Scientist: The target is the TAFH domain of mouse transcription initiation factor TFIID subunit 4B: ENVKKCKNFLSMLIKLACSGSQSPEMGQNVKRLVEQLLDAEIEAEEFTRKLYIELKSAPQPHLVPFLKKSVVALRQLLPNSQSFIENCVKEVSGDVVI

The starting binder is this nanobody: AVQLQASGGGFVQPGGSLRLSCAASGFTISDYYMGWFRQAPGKEREFVSAIMVIIELTYYADSVKGRFTISRDNSKNTVYLQMNSLRAEDTATYYCAARGVFSGDGEEDYKYWGQGTQVTVSS

Predicted complex (target, then binder):
């Protein structure tokens, strides 16, 4: 279902951005963007735009529609965005297998 | 029918370079995590590199950081592994694999695997 897919996507995004393969700055910036999205400080369009800028990657057209469908419900499921993010970071240790 | 076709392997001297390709059919790579794994005879398969294609976010095993680069070309539905500064210990069969990023499976496990392409680093 879309809520579970959205949770999995954001979890994996944080794990990869915070892994030892990335700069510490990227990890912090991605965590901040996910927190802002989950706290409804930004919405799917701005989140995606800033995310692609941070990752220096080309925008993909279907990410925004996917997030729009699912993030409102995910916010209700995850009342504490910081707990979610901290759990994702805690799972990053040693060799991350994605 | 989903297929991953790995190619580009060969013989190369230490210090040399190779570029592996993984062409996907039956699905669009932008909906997937795409990874490279390798296995030498008598050893367990090990993770090499992966890319979350939708955002082009990459990850590398410590043993290949700085030497290998994973990339994608969405127009060709293909992922690449550029291998530089090759060493004898890089000798292995290299496999590409895919797992869904938006599927309902949410699994860490790769579901689709290519046949593999042989890389041999020897003088």
């Amino acid at each position: 279902e879309n809520v579970k897919k959205c949770k999995n996507f954001l979890s994996m995004l944080i794990k990869l951005a915070c892994s030892g393969s990335q700069s510490p700055e990227m990890g912090q910036n991605v965590k901040r963007l996910v927190e802002q999205l989950l706290d409804a400080e930004i919405e799917a369009e701005e989140f995606t735009r800033k995310l692609y800028i941070e990752l220096k990657s080309a925008p993909q057209p279907h990410l925004v529609p996917f997030l729009k469908k699912s993030v409102v419900a995910l916010r209700q499921l995850l009342p504490n965005s910081q707990s979610f993010i901290e759990n994702c970071v805690k799972e990053v240790s040693g060799d991350v297998v994605i | 029918a989903v297929q991953l076709q790995a190619s580009g392997g060969g013989f190369v001297q230490p210090g040399g370079s190779l570029r592996l390709s993984c062409a996907a059919s039956g699905f669009t790579i932008s909906d997937y995590y795409m990874g490279w794994f390798r296995q030498a005879p008598g050893k367990e398969r090990e993770f090499v590199s992966a890319i979350m294609v939708i955002i082009e976010l990459t990850y590398y095993a410590d043993s290949v950081k700085g030497r290998f680069t994973i990339s994608r070309d969405n127009s060709k539905n293909t992922v690449y592994l550029q291998m530089n500064s090759l060493r004898a210990e890089d000798t292995a069969t290299y496999y590409c694999a895919a797992r869904g990023v938006f599927s309902g499976d949410g699994e860490e496990d790769y579901k689709y695997w290519g046949q593999g392409t042989q890389v041999t680093v020897s003088s």

How does it sit, with residues numbered sequentially along each chain rather than by an antibody scheme?

Colleague: Every structure and outcome here is a computed prediction, with no binding measured. CDR2 lies across the target's helices, with Met52, Ile55, Leu57 and Tyr59 covering a largely hydrophobic surface that includes target Phe9, Met12, Leu16 and Leu55. Tyr33 joins from CDR1. In CDR3, Phe102 meets target Phe9, Leu63 and Phe66, while Tyr110 holds the target's terminal Ile98.

Scientist: What happens with Met52Tyr and Ser103Trp in the binder?

Colleague: Met52 rests against target Phe9, Met12 and Leu16, and Ser103 in CDR3 grazes target Lys5. The pair is predicted to be harmful. No reliable pose emerges, so crowding by the larger rings is only a guess.

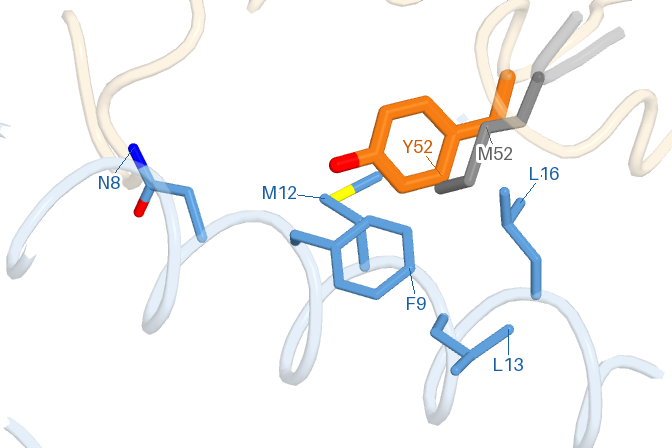
Met52Tyr near target Phe9, Met12 and Leu16, with the old side chain gray, the new one orange and target residues blue. Here and below, any dashes link polar atoms that lie close in one sampled model; the description keeps to bonds found in a majority of the models.

Scientist: And Tyr33Val with Phe102Asp?

Colleague: Tyr33 covers target Met12 and Leu16. Phe102 has its hydrophobic contacts plus a backbone hydrogen bond to target Lys5. This step is predicted to be harmful, and the binder's placement becomes uncertain. Losing both rings and bringing a charge to a nonpolar patch could each contribute.

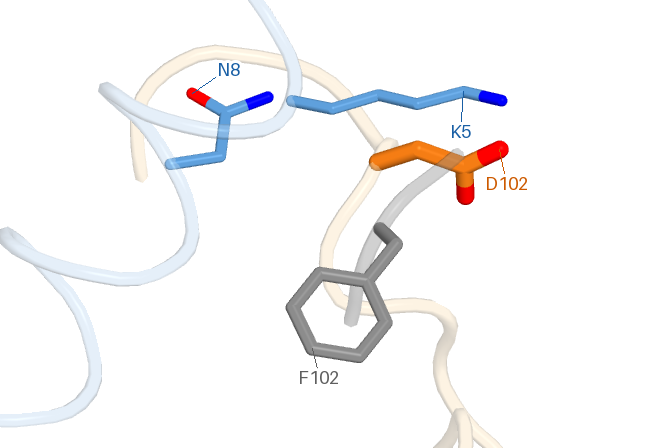
Phe102Asp near target Lys5 and Asn8, with the old binder overlaid on the new pose.

Scientist: What about Ser30Asp with Met52Leu?

Colleague: Ser30 in CDR1 brushes target His62, and Met52 lies on the patch around target Phe9. The prediction is harmless but no better, so the starting design remains the incumbent, the best so far. The binder sits differently, with Asp30 just reaching target Met12 and Leu52 just reaching Phe9. Such faint contacts don't explain the tie.

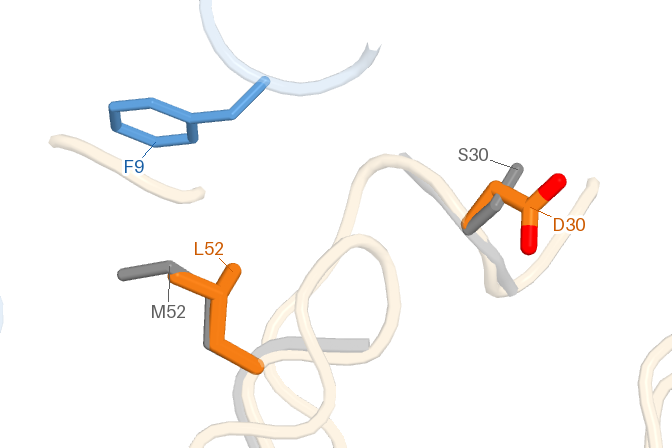
Met52Leu and Ser30Asp with target Phe9, the old binder overlaid on the new pose.

Scientist: And Met52Leu alone?

Colleague: Replacing that methionine against target Phe9, Met12 and Leu16 is predicted to be harmful. The pose changes, and Leu52 only skims Phe9. Branched leucine may fit these surroundings less readily than flexible methionine, a cost Asp30 apparently offsets in the previous step.

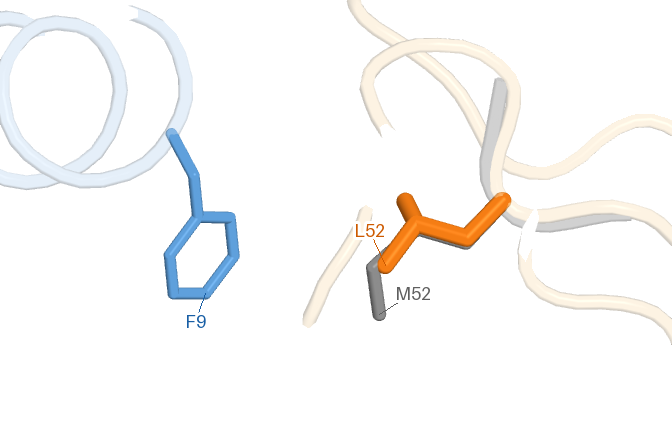
Met52Leu beside target Phe9, with the old binder overlaid on the new pose.

Scientist: How does Met52Tyr fare with Tyr59Ile?

Colleague: Met52 shares target Leu16 with Tyr59, which also contacts target Ser19, Ser21 and Ile98. Together the mutations are predicted to be slightly harmful. In a different pose, Tyr52 meets target Phe9 and Leu63, and Ile59 meets His62. The reshaped CDR2 may no longer match its original site.

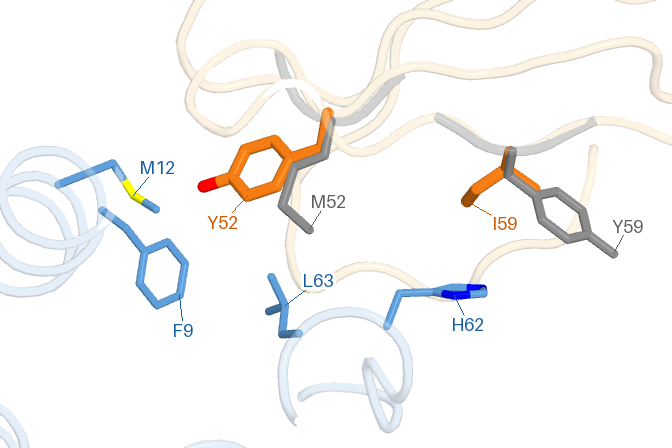
Tyr59Ile and Met52Tyr with target Phe9, His62 and Leu63, the old binder overlaid on the new pose.

Scientist: What do Phe102Ala and Ser103Trp do?

Colleague: Phe102 lies against target Phe9, Leu63 and Phe66, while Ser103 hardly reaches target Lys5. The predicted effect is harmful, with no dependable pose. Alanine may be too small to cover that patch, though the tryptophan could also be responsible.

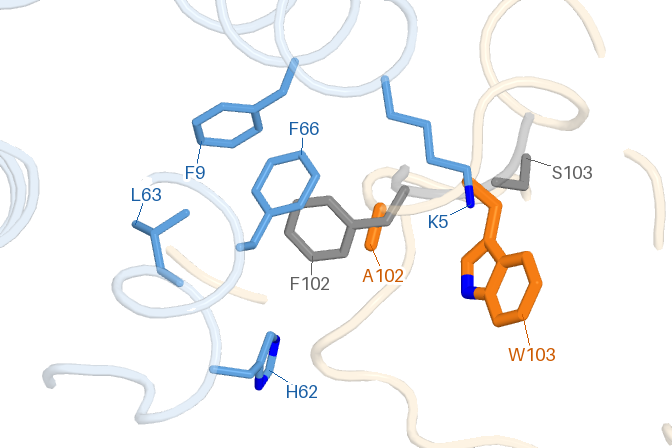
Phe102Ala and Ser103Trp with target Lys5, Phe9, Leu63 and Phe66.

Scientist: And Met52Leu with Ile54Val?

Colleague: Met52 covers target Phe9, Met12 and Leu16. Ile54, also in CDR2, touches target Gln60 and His62, and its backbone hydrogen-bonds to target Tyr52. This pair is predicted to be helpful and becomes the incumbent. Leu52 contacts Leu16, and Val54 keeps Gln60. Binder Tyr59 gains target Val97, and binder Arg99 bonds to the backbone of target Ile98, which binder Ala50 no longer touches. Since Met52Leu alone does worse, the smaller valine may let the loop accommodate leucine.

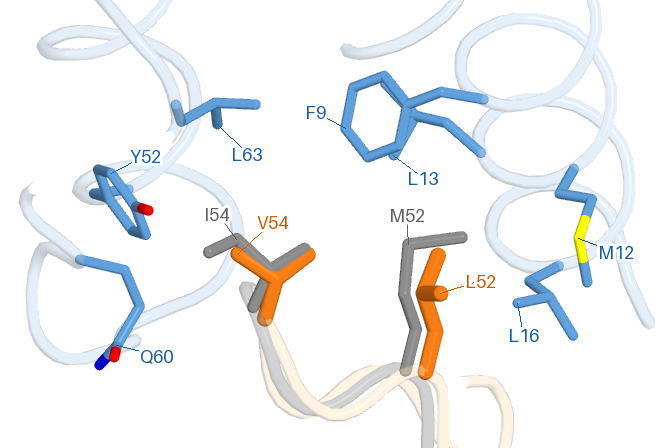
Ile54Val and Met52Leu with target Phe9, Leu16, Tyr52 and Gln60.

Scientist: From there, what about Ser30Asp and Phe102Leu?

Colleague: Ser30 now grazes target Gln60, while Phe102 contacts target Phe9 and Phe66 and bonds to Lys5. The combination is predicted to be very harmful. Without a trustworthy pose, contacts cannot tell us whether the added charge or the lost ring matters more.

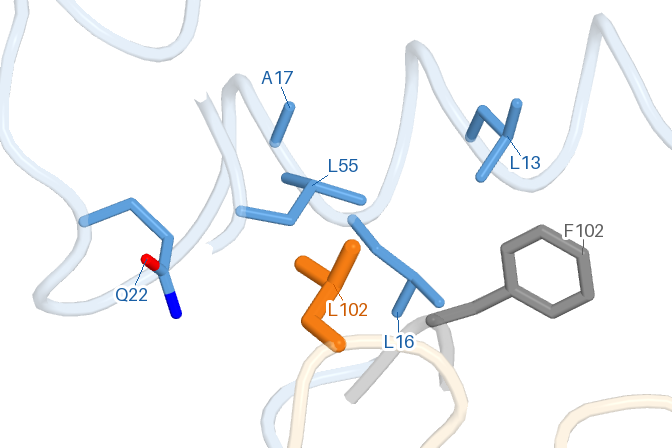
Phe102Leu near target Leu13, Leu16 and Leu55, with the old binder overlaid on the new pose.

Scientist: Suppose Phe102Leu comes with Lys111Trp.

Colleague: Phe102 has those same contacts, and Lys111 in CDR3 has no lasting partner on the target. This is predicted to be harmless, and the incumbent stays. Leu102 meets target Phe9, Leu63 and Phe66, and Trp111 meets Val97 and Ile98. Gains elsewhere, including binder Leu52 against target Phe9 and Leu13, may be offset by losses, including binder Arg99's bond to Ile98. Leucine seems acceptable here, which casts suspicion on Asp30 in the previous step.

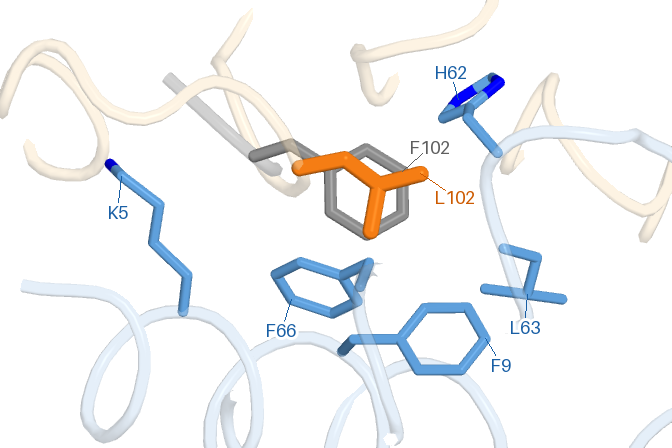
Phe102Leu with target Phe9, Leu63 and Phe66.

Scientist: And Lys111Trp by itself?

Colleague: Replacing that unengaged lysine is predicted to be harmless, with no advantage to carry forward. Trp111 leans on target Ile98 and hydrogen-bonds to its backbone. Extra contact with a possibly mobile chain end may be worth little.

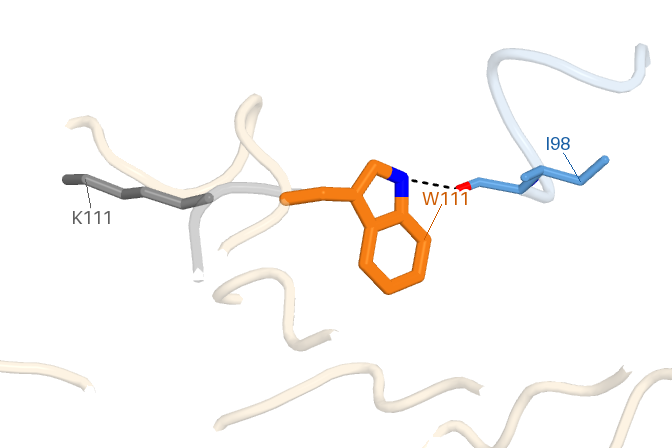
Lys111Trp beside target Ile98, with the old binder overlaid on the new pose.

Scientist: What comes of Leu57Phe and Gly104Asp?

Colleague: Leu57 touches target Leu16, Ala17 and Gln22, and Gly104 in CDR3 skims target Glu1 and Lys5. The prediction is harmless, leaving the incumbent in place. Phe57 additionally reaches target Leu13, Met26 and Leu55, while Asp104 forms hydrogen bonds with Glu1 and Lys4. However, binder Arg99 and Phe102 lose their bonds to target Ile98 and Lys5, perhaps cancelling the gain.

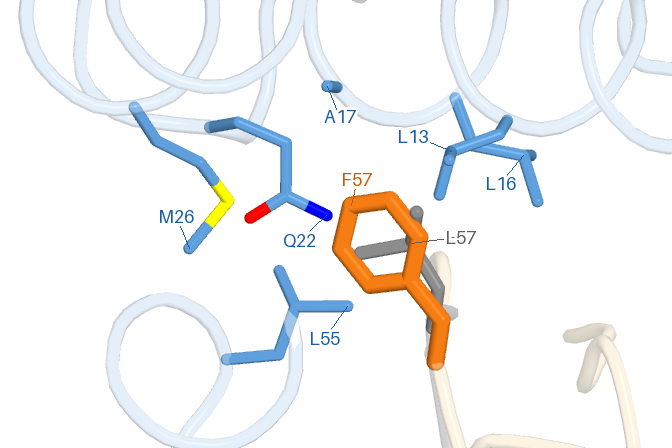
Leu57Phe among target Leu13, Leu16, Ala17, Gln22, Met26 and Leu55.

Scientist: How about Ile55Glu with Arg99Val?

Colleague: Ile55 nestles against target Leu13, Tyr52 and Leu55, with a backbone bond to Ser57. Arg99 in CDR3 hydrogen-bonds to the target backbone at Val96 and Ile98. The step is predicted to be very harmful, and no convincing pose remains. Burying a carboxylate and removing arginine's bonds are both plausible causes.

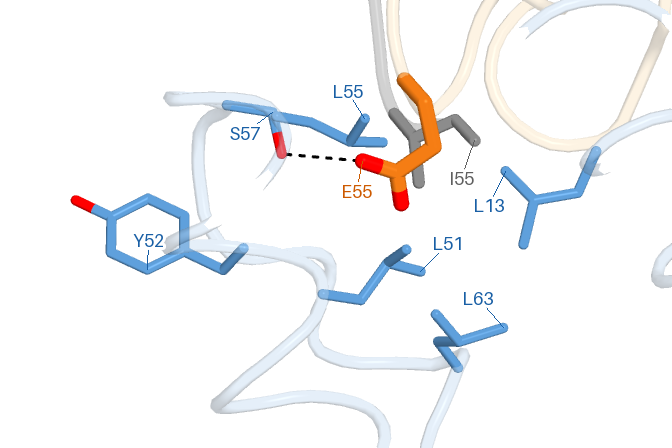
Ile55Glu with target Leu13, Tyr52, Leu55 and Ser57.

Scientist: And Glu56Asp with Gly106Ser?

Colleague: Glu56 in CDR2 only brushes target Ser57, and Gly106 in CDR3 makes no persistent contact. The pair is predicted to be helpful, so both join the incumbent. Asp56 and Ser106 are no more engaged than before, though binder Leu52 gains target Phe9. Their own contacts don't explain the improvement; an effect on loop shape is possible.

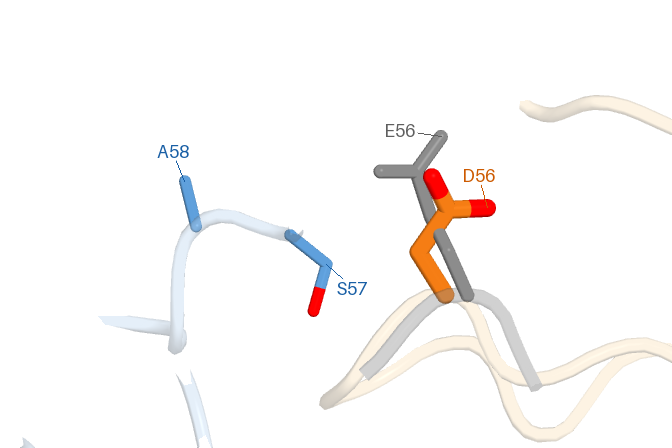
Glu56Asp beside target Ser57 and Ala58.

Scientist: What does Phe102Leu do alone on this incumbent?

Colleague: Here Phe102 contacts target Phe9, Leu63 and Phe66, and its backbone bonds to Lys5. The mutation is predicted to be helpful and is carried forward. Leu102 keeps Phe9 and Phe66, binder Val54 picks up Leu63, and binder Tyr60 loses its backbone bond to target Ser21. A smaller hydrophobic group may let the loops share this patch better, but the earlier results suggest that depends on the surrounding sequence.

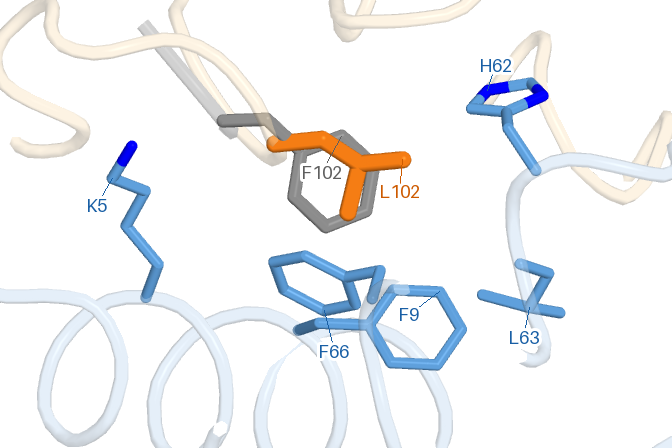
Phe102Leu with target Lys5, Phe9, Leu63 and Phe66.

Scientist: What about Ser30Asp and Glu107Asp?

Colleague: Ser30 lightly touches target His62, and Glu107 in CDR3 rests against target Asn8. The predicted effect is very harmful, with no well-defined pose. The shorter Asp107 might fall short of Asn8, or Asp30 might be poorly tolerated on this incumbent.

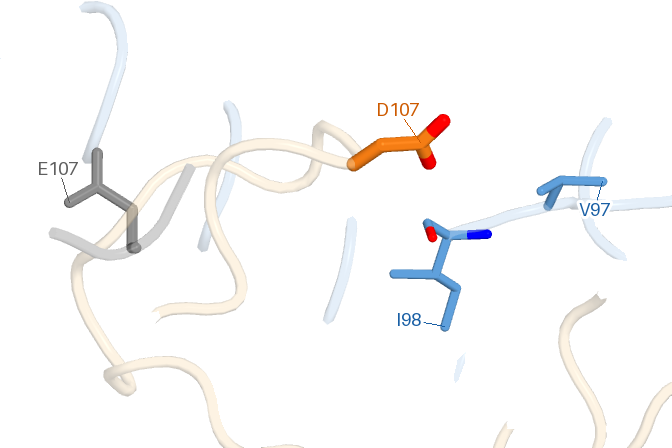
Glu107Asp near target Val97 and Ile98, with the old binder overlaid on the new pose.

Scientist: And Tyr33Asn?

Colleague: Tyr33 now spans target Met12, Leu16, Val97 and Ile98, and hydrogen-bonds to Val97's backbone. This single mutation is predicted to be very harmful. The binder cannot be placed reliably, probably because small, polar asparagine cannot bridge the target's helix and tail as the ring does.

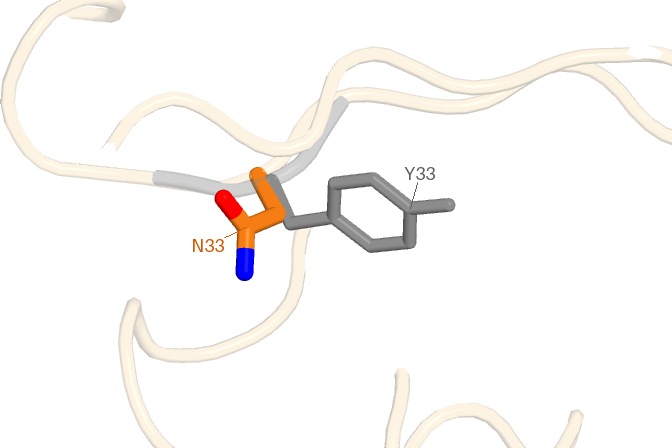
Tyr33Asn, with the old binder overlaid on the new pose and no target residue close enough to draw.

Scientist: How does Asp31Tyr fare?

Colleague: Asp31 in CDR1, initially hydrogen-bonded to target His62, only grazes it in the incumbent. The change is predicted to be very harmful. Tyr31 meets target Met12 and Val96 in a different pose, so the ring may favor a poorer arrangement, or the aspartate may matter more than its contact suggests.

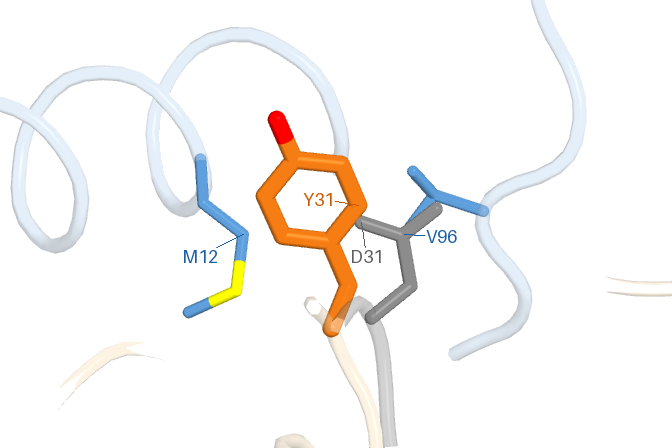
Asp31Tyr with target Met12 and Val96, the old binder overlaid on the new pose.

Scientist: And Asp31Leu with Ser103Tyr?

Colleague: Asp31 has that light contact with target His62, and Ser103's backbone now bonds to target Lys5. Together these are predicted to be very harmful, leaving no credible pose. Losing the aspartate and adding bulk at 103 both echo earlier setbacks, but their effects cannot be separated here.

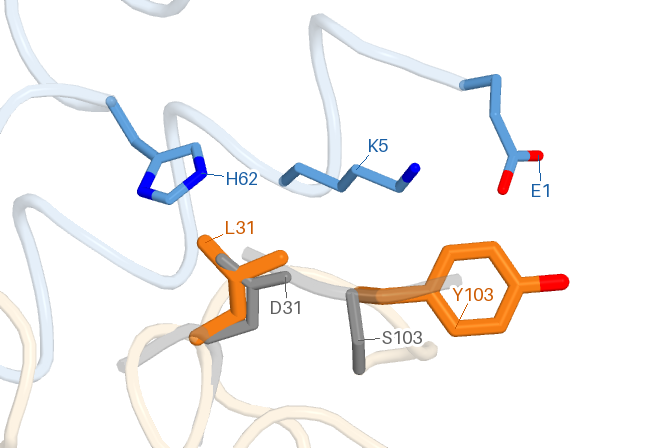
Ser103Tyr and Asp31Leu with target Glu1, Lys5 and His62.

Scientist: Which design comes out best overall?

Colleague: The one carrying Met52Leu, Ile54Val, Glu56Asp, Phe102Leu and Gly106Ser. It is predicted to be far better than the start, with a confidently modelled interface. Its sequence is: AVQLQASGGGFVQPGGSLRLSCAASGFTISDYYMGWFRQAPGKEREFVSAILVVIDLTYYADSVKGRFTISRDNSKNTVYLQMNSLRAEDTATYYCAARGVLSGDSEEDYKYWGQGTQVTVSS

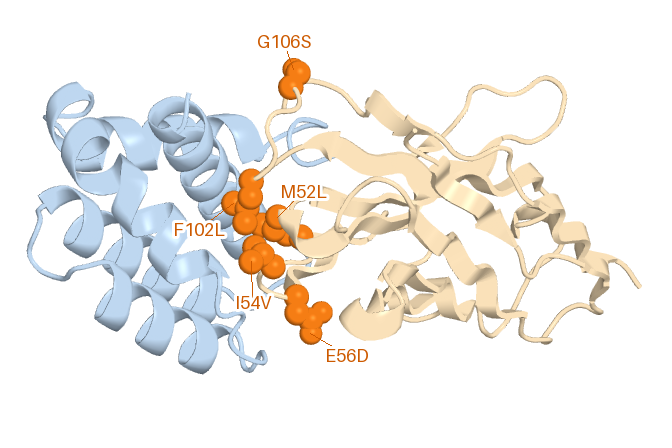
The whole final complex, with the target pale blue, the binder pale orange and side chains that differ from the start as orange spheres.

Scientist: So what does this target want from a binder?

Colleague: The predictions favor moderately sized hydrophobic side chains over its helices: binder Leu52 against target Phe9 and Leu16, Val54 against Gln60 and Leu63, Ile55 against Phe9, Tyr52 and Leu55, and Leu102 against Phe9 and Phe66. Context matters, since leucine at 52 is part of an improvement only alongside Val54. They also favor keeping binder Tyr33 to bridge helix and tail, with binder Tyr59 and Tyr110 also holding that tail.

At the binder's edges, they favor Asp31, a small residue at 103, and Asp56 paired with Ser106. Larger rings at 57 and 111 add contacts without evident benefit. The clearest things to avoid are asparagine at 33 and tyrosine at 31. Acidic residues at 55 or 102, tyrosine at 52, aromatics at 103 and Asp30 in the improved designs also look unfavorable, though that evidence comes only from paired mutations.